Interviewer: What is the target, and where does the binder sit?

Designer: It is a polymerase beta nucleotidyltransferase domain-containing protein from Thermococcaceae, possibly just one domain of it. A 64-residue minibinder lies against a mostly helical site, where lysines and arginines surround leucine and tyrosine side chains. All structures and binding effects here are computed, not measured.

Interviewer: The target sequence is: MNEKIINELKNFAKDLKELLGEKLVAVIVFGSVLASKRFEDIDILIVVDNTSKDELKEIRRLKLKYRYKLGKYIDLNMCKFSDLDKGVVYTAVAFGKELYSTEKWINKKKEIKKRAKEQKLQFIEKYGKKVVRWELAELIN

The starting binder, our first parent sequence, is: NEYLSPEEAEELIEEALEYVEEFKKKGADKEFLRKILQDFVRDFNFSFEDYLRMKKAVEEIINQ

Here is the predicted structure of the unmutated complex.
Amino acid sequence: MNEKIINELKNFAKDLKELLGEKLVAVIVFGSVLASKRFEDIDILIVVDNTSKDELKEIRRLKLKYRYKLGKYIDLNMCKFSDLDKGVVYTAVAFGKELYSTEKWINKKKEIKKRAKEQKLQFIEKYGKKVVRWELAELIN
Amino acid sequence: NEYLSPEEAEELIEEALEYVEEFKKKGADKEFLRKILQDFVRDFNFSFEDYLRMKKAVEEIINQ
């Protein structure tokens, strides 16, 4: 795990909290930065209630600040708390490290894990076992 | 799949140029300033025409 980079990304999450206040639900880092010393990109999931156009601009400014500090492209994945049935969310929940979390997020994760279990069963019934996404398999276990 | 609207593209081009100028003033080298352009191209679906306009404007700032 790239500890120095992860510690800087905690500062990114802190800046996001300062900017967004109660709108910020969770910040999760995931992907190769957690598993490999050699990686191209930093993958981030940001879960929010709502954002304005001006807040989105400021989030992109923060992204660029940390892009400059870390020397790595940051792939920001922004999802509304009301719309979390997405592959990137399942990946981040299965394999991610939470940089910022809320009680609201902790409770929502229980629902996401249940949903992933249901989807794996439906997917196996529809397409057979050999096509099961490994992210979904990890969530069940 | 859908390109940015003309209005969306113009707003994002202006934002990208703002960042290029800001980081140039901070002392970022030309390589990083071109990465700002590349990041915007990666993050948004610009038409080829809008991309060319953005690239030209970015290069003008870089070479000032």

Binder E11 pairs with target K53, F32 rests on target L64, R67 and Y68, and D43 bonds to target K63 and Y73. What would you anticipate from E11D+F32Y+D43F?

Designer: A large predicted decline, with no reliable placement of the binder. Losing D43's salt bridge and hydrogen bond may matter, but the three mutations cannot be separated.

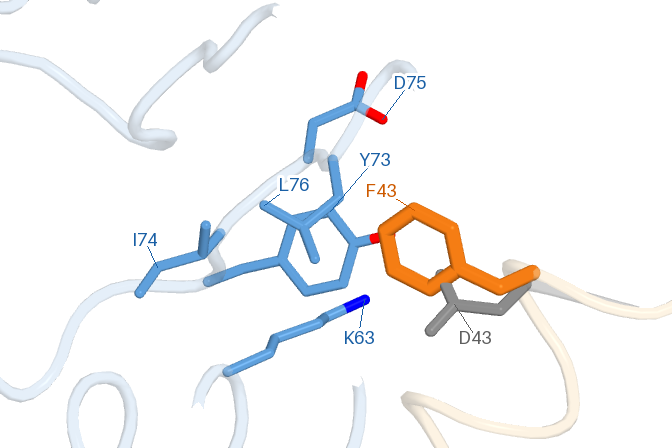
D43F, overlaid on the parent's pose near target K63 and Y73, with the old side chain gray, the new orange and target residues blue. These views use one predicted model apiece and draw its polar contacts as dashes; the discussion ignores those that don't recur across predictions.

Interviewer: Binder D29, M54 and Q64 make no lasting target contact. Does D29P+M54L+Q64S weaken or strengthen binding?

Designer: It strengthens predicted binding, and this becomes the parent sequence. P29 grazes target Y68, while L54 and S64 stay off the interface. Proline may stiffen its loop, though the gain belongs to the trio.

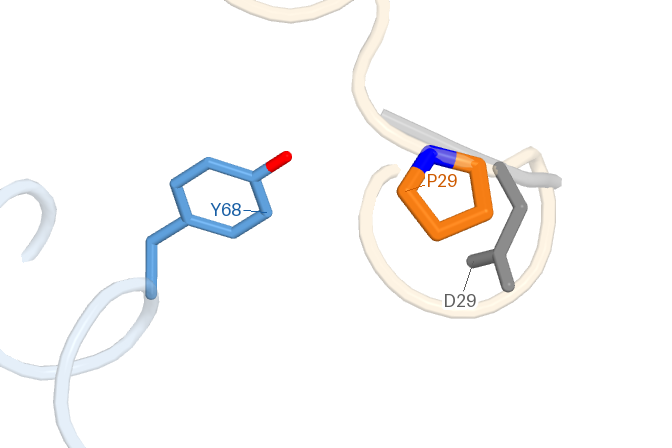
D29P beside target Y68.

Interviewer: Binder F40, in helix 2, brushes target L64. Could F40Y cost some grip?

Designer: No, the modelled grip tightens, so the parent sequence takes on F40Y. Y40 lightly touches target R60 and L64, while binder Y19 gains packing against target K57, and F23 against target K65. The added hydroxyl may help by subtly reseating the helices.

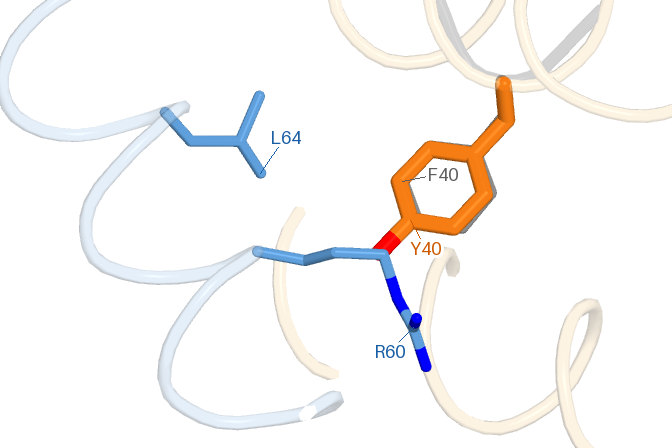
F40Y beside target R60 and L64.

Interviewer: Binder E15 touches target K57 and pairs with R60. Y19 hydrogen-bonds to target K57's backbone and lies against K57, R61 and L64. R42 pairs with target D41 and touches Y73. What do you expect from E15M+Y19F+R42K?

Designer: A predicted decline. K42 keeps arginine's partners, and M15 and F19 both lie against target K57 and R60. The E15 salt bridge and Y19 hydrogen bond vanish, probably outweighing gains such as a bridge from binder D43 to target R60.

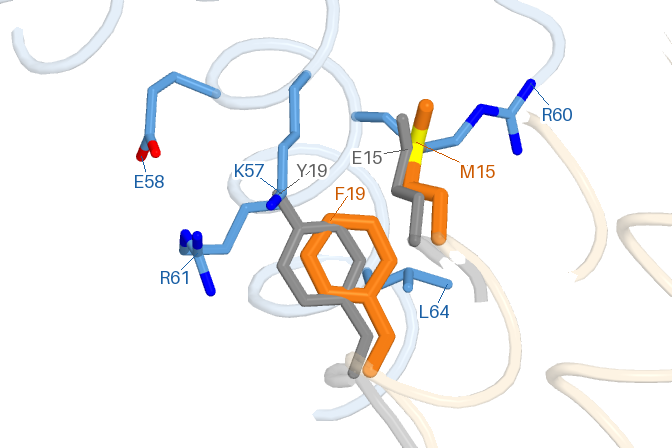
Y19F and E15M near target K57, R60, R61 and L64.

Interviewer: Binder K56, in helix 3, has no regular target partner. Does K56A weaken or strengthen binding?

Designer: Neither; predicted binding holds about steady, and the parent sequence stays. Alanine makes no contact either, which probably explains the tolerance.

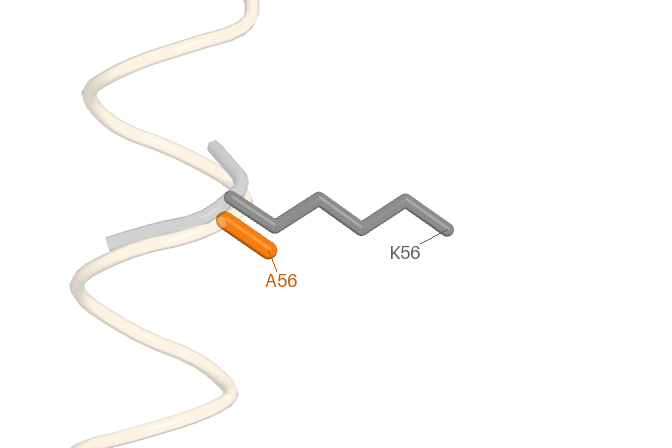
K56A, with no target residue close enough to draw.

Interviewer: Binder F23 covers target L64, K65 and Y68, I36 touches target L64, and D43 holds target K63 and Y73. Could F23M+I36Q+D43P loosen the grip?

Designer: Yes, the predicted grip loosens greatly, and no dependable pose emerges. Plausibly, glutamine suits the leucine contact poorly and proline disturbs helix 2 while removing a charge, but no single cause is isolated.

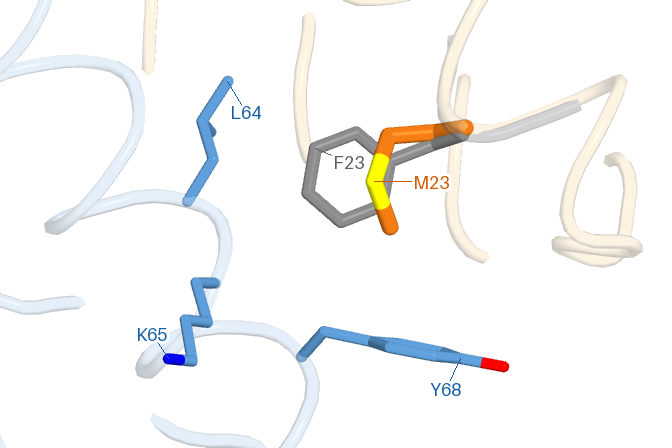
F23M, overlaid on the parent's pose near target L64, K65 and Y68.

Interviewer: Binder F32, in helix 2, lies against target R67 and Y68. What would F32I bring?

Designer: A steep decline in computed binding. Isoleucine retains only Y68. The broad, flat ring probably spans both residues in a way the shorter, branched side chain cannot.

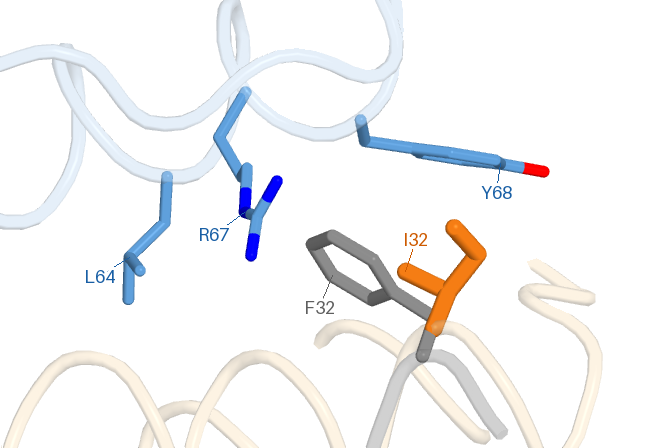
F32I near target L64, R67 and Y68.

Interviewer: Binder E15, in helix 1, touches target K57 and forms a salt bridge with R60. Is binding weaker or stronger with E15A?

Designer: Much weaker, by prediction. Alanine still touches K57 but loses the bridge, suggesting that this charge pair is an anchor. Binder P29 and K35 also lose their packing against target Y68 and R67.

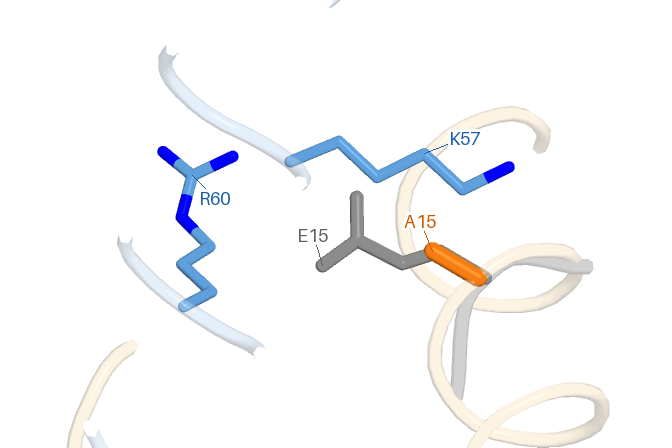
E15A beside target K57 and R60.

Interviewer: Binder A28, in the loop after helix 1, sits against target Y68. Could A28G cost some grip?

Designer: Yes, the modelled grip loosens sharply. Glycine has no lasting contact, and the binder sits differently. Removing the methyl group probably both sacrifices packing and makes the loop more flexible.

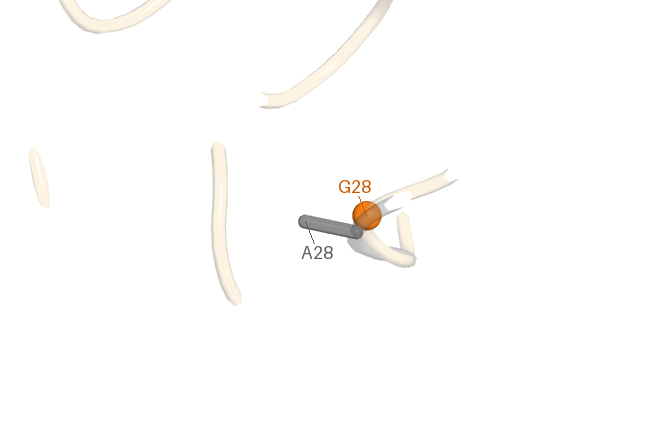
A28G, with the old binder overlaid on the new pose and no target residue close enough to draw.

Interviewer: Binder R42, in helix 2, pairs with target D41 and leans on Y73. What do you anticipate for R42M?

Designer: A predicted decline. Methionine keeps the Y73 contact but cannot form the salt bridge, so packing seems to do only part of arginine's job.

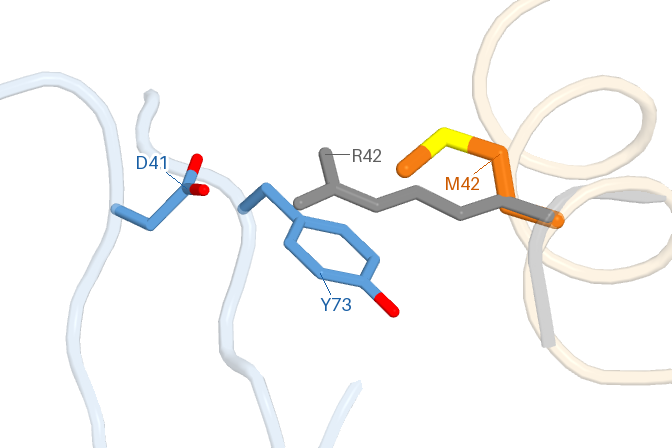
R42M beside target D41 and Y73.

Interviewer: Binder F23, in helix 1, meets target L64, K65 and Y68. Does F23H weaken or strengthen binding?

Designer: Neither; the prediction is essentially level, and the parent sequence keeps F23. Histidine only skims those three residues, so a smaller, more polar ring appears sufficient.

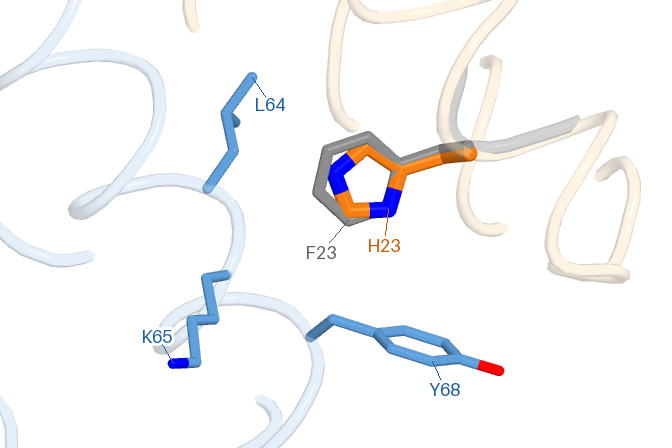
F23H near target L64, K65 and Y68.

Interviewer: Binder E7 has no steady partner, E18 pairs with target K57, and Y19 engages target K57, R61 and L64. Could E7D+E18D+Y19D loosen the hold?

Designer: Yes, the predicted hold is far looser. D7 and D18 make no stable contact. D19 pairs with target R61 and touches L64, but loses the K57 backbone bond. Binder F23, P29 and K35 lose some packing too. Matching the target's positive charge apparently cannot replace reach and shape.

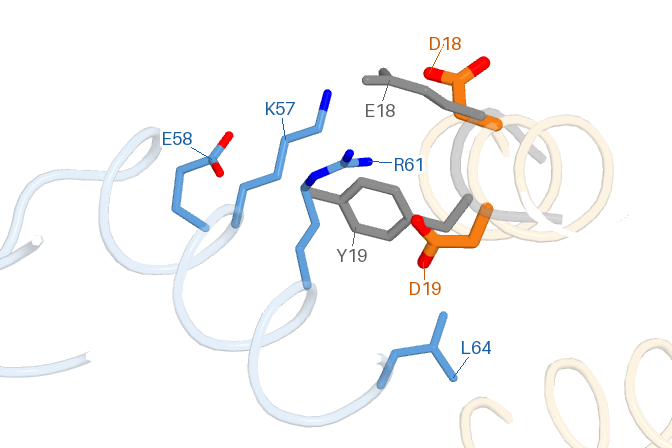
Y19D and E18D near target K57, R61 and L64.

Interviewer: Binder Y19 has those same contacts in the parent sequence, while N45 and K55 have no steady ones. What would you expect from Y19D+N45P+K55R?

Designer: A large predicted decline. D19 again trades the backbone bond for a bridge to target R61, and P45 and R55 stay off the target. Two poor designs sharing Y19D implicate the lost tyrosine, although neither isolates it.

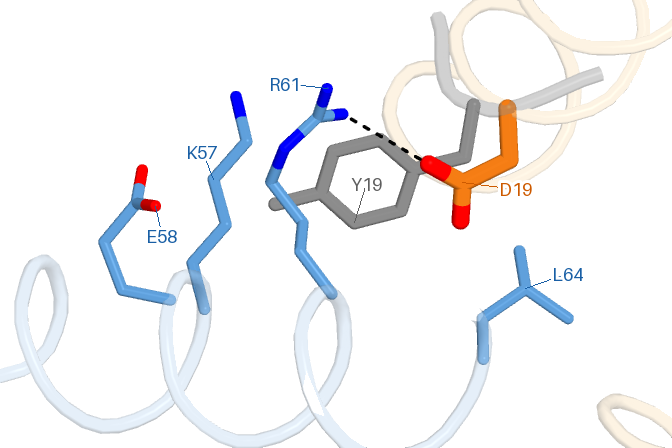
Y19D near target K57, R61 and L64.

Interviewer: Binder D39, in helix 2, pairs with target R67 and touches Y73. Does D39M weaken or strengthen binding?

Designer: It greatly weakens computed binding. Methionine reaches target K63, L64 and Y73, but the R67 bridge goes, as does binder D43's packing against Y73. Extra nonpolar contact seems a poor exchange for the charge pair.

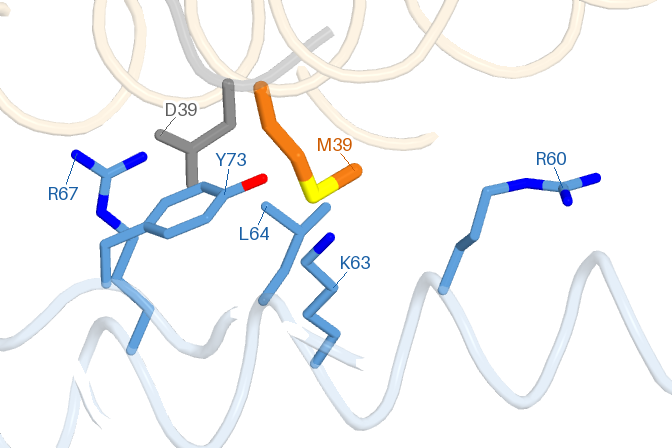
D39M near target K63, L64, R67 and Y73.

Interviewer: Back to binder R42, which holds target D41 and Y73. Could R42E cost some grip?

Designer: Yes, a great deal in the prediction. Glutamate keeps neither partner, and binder D43 loses its packing against Y73. Repulsion from target D41 would explain why reversing the charge does more harm than removing it.

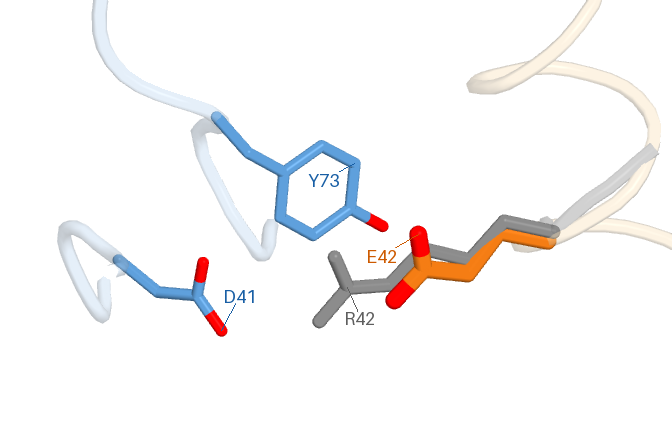
R42E beside target D41 and Y73.

Interviewer: Binder E11 pairs with target K53, K35 lies against the like-charged target R67, and F44 touches target R60. What outcome do you foresee for E11Q+K35Y+F44Y?

Designer: A decline in predicted binding. Y35 rests on R67 without the repulsion, and Y44 adds a hydrogen bond to R60, but Q11 hardly reaches K53. The lost salt bridge may outweigh those gains, though the contacts do not settle it.

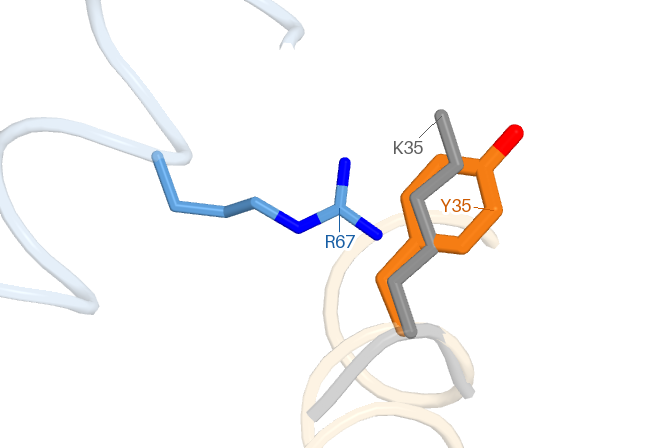
K35Y beside target R67.

Interviewer: Binder D39 bridges to target R67 and rests on Y73. Does D39Q make binding weaker or stronger?

Designer: Weaker, as modelled. Glutamine touches target K63, L64 and Y73 and hydrogen-bonds to R67, as does binder K35 through a backbone contact. A neutral hydrogen bond may partly replace the salt bridge, which fits a milder loss than with methionine.

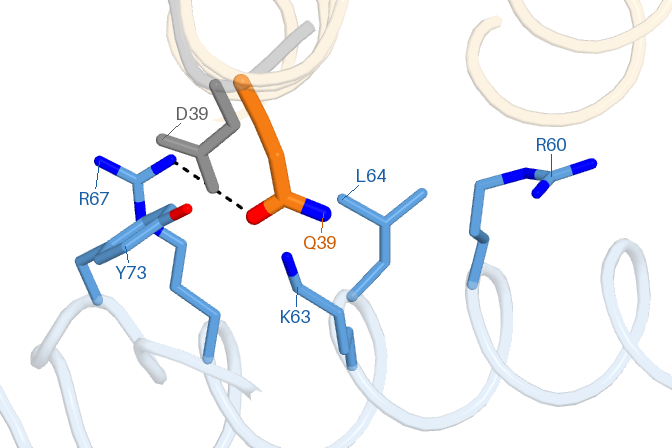
D39Q near target K63, L64, R67 and Y73.

Interviewer: Which design comes out best overall?

Designer: The one carrying D29P+F40Y+M54L+Q64S. Its predicted binding is far better than the starting binder's, and its interface is modelled with confidence.

Its sequence is: NEYLSPEEAEELIEEALEYVEEFKKKGAPKEFLRKILQDYVRDFNFSFEDYLRLKKAVEEIINS

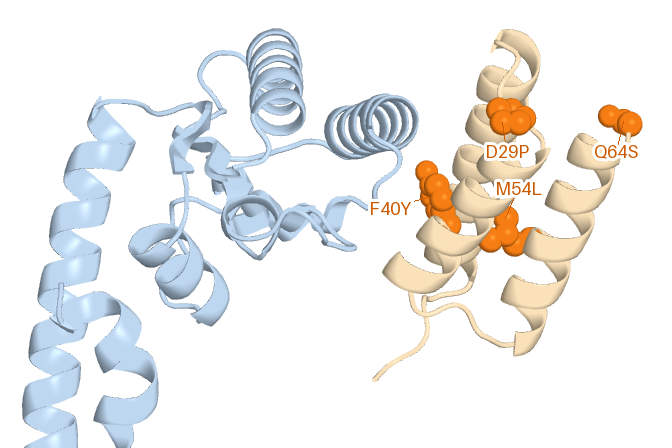
The final complex, with the target pale blue, the binder pale orange and side chains that differ from the start as orange spheres.

Interviewer: So what does this target want from a binder?

Designer: The predictions favor well-placed charges around close packing. Single mutations support acids at binder positions 15 and 39, facing target R60 and R67, and a positive side chain at 42, facing target D41. They also favor phenylalanine at 32 and alanine at 28 against target Y68, and tyrosine at 40 near target R60 and L64. Binder position 23 accepts phenylalanine or histidine.

Evidence from combined mutations is less direct, but favors keeping binder Y19 for its packing and backbone bond, I36 against target L64, E11 and D43 opposite target K53 and K63, and P29 together with L54 and S64.

The predictions argue against trading salt bridges for nonpolar contact, putting glycine at binder position 28, facing target D41 with an acid, or swapping well-fitted side chains for short aspartates just because the site is positive.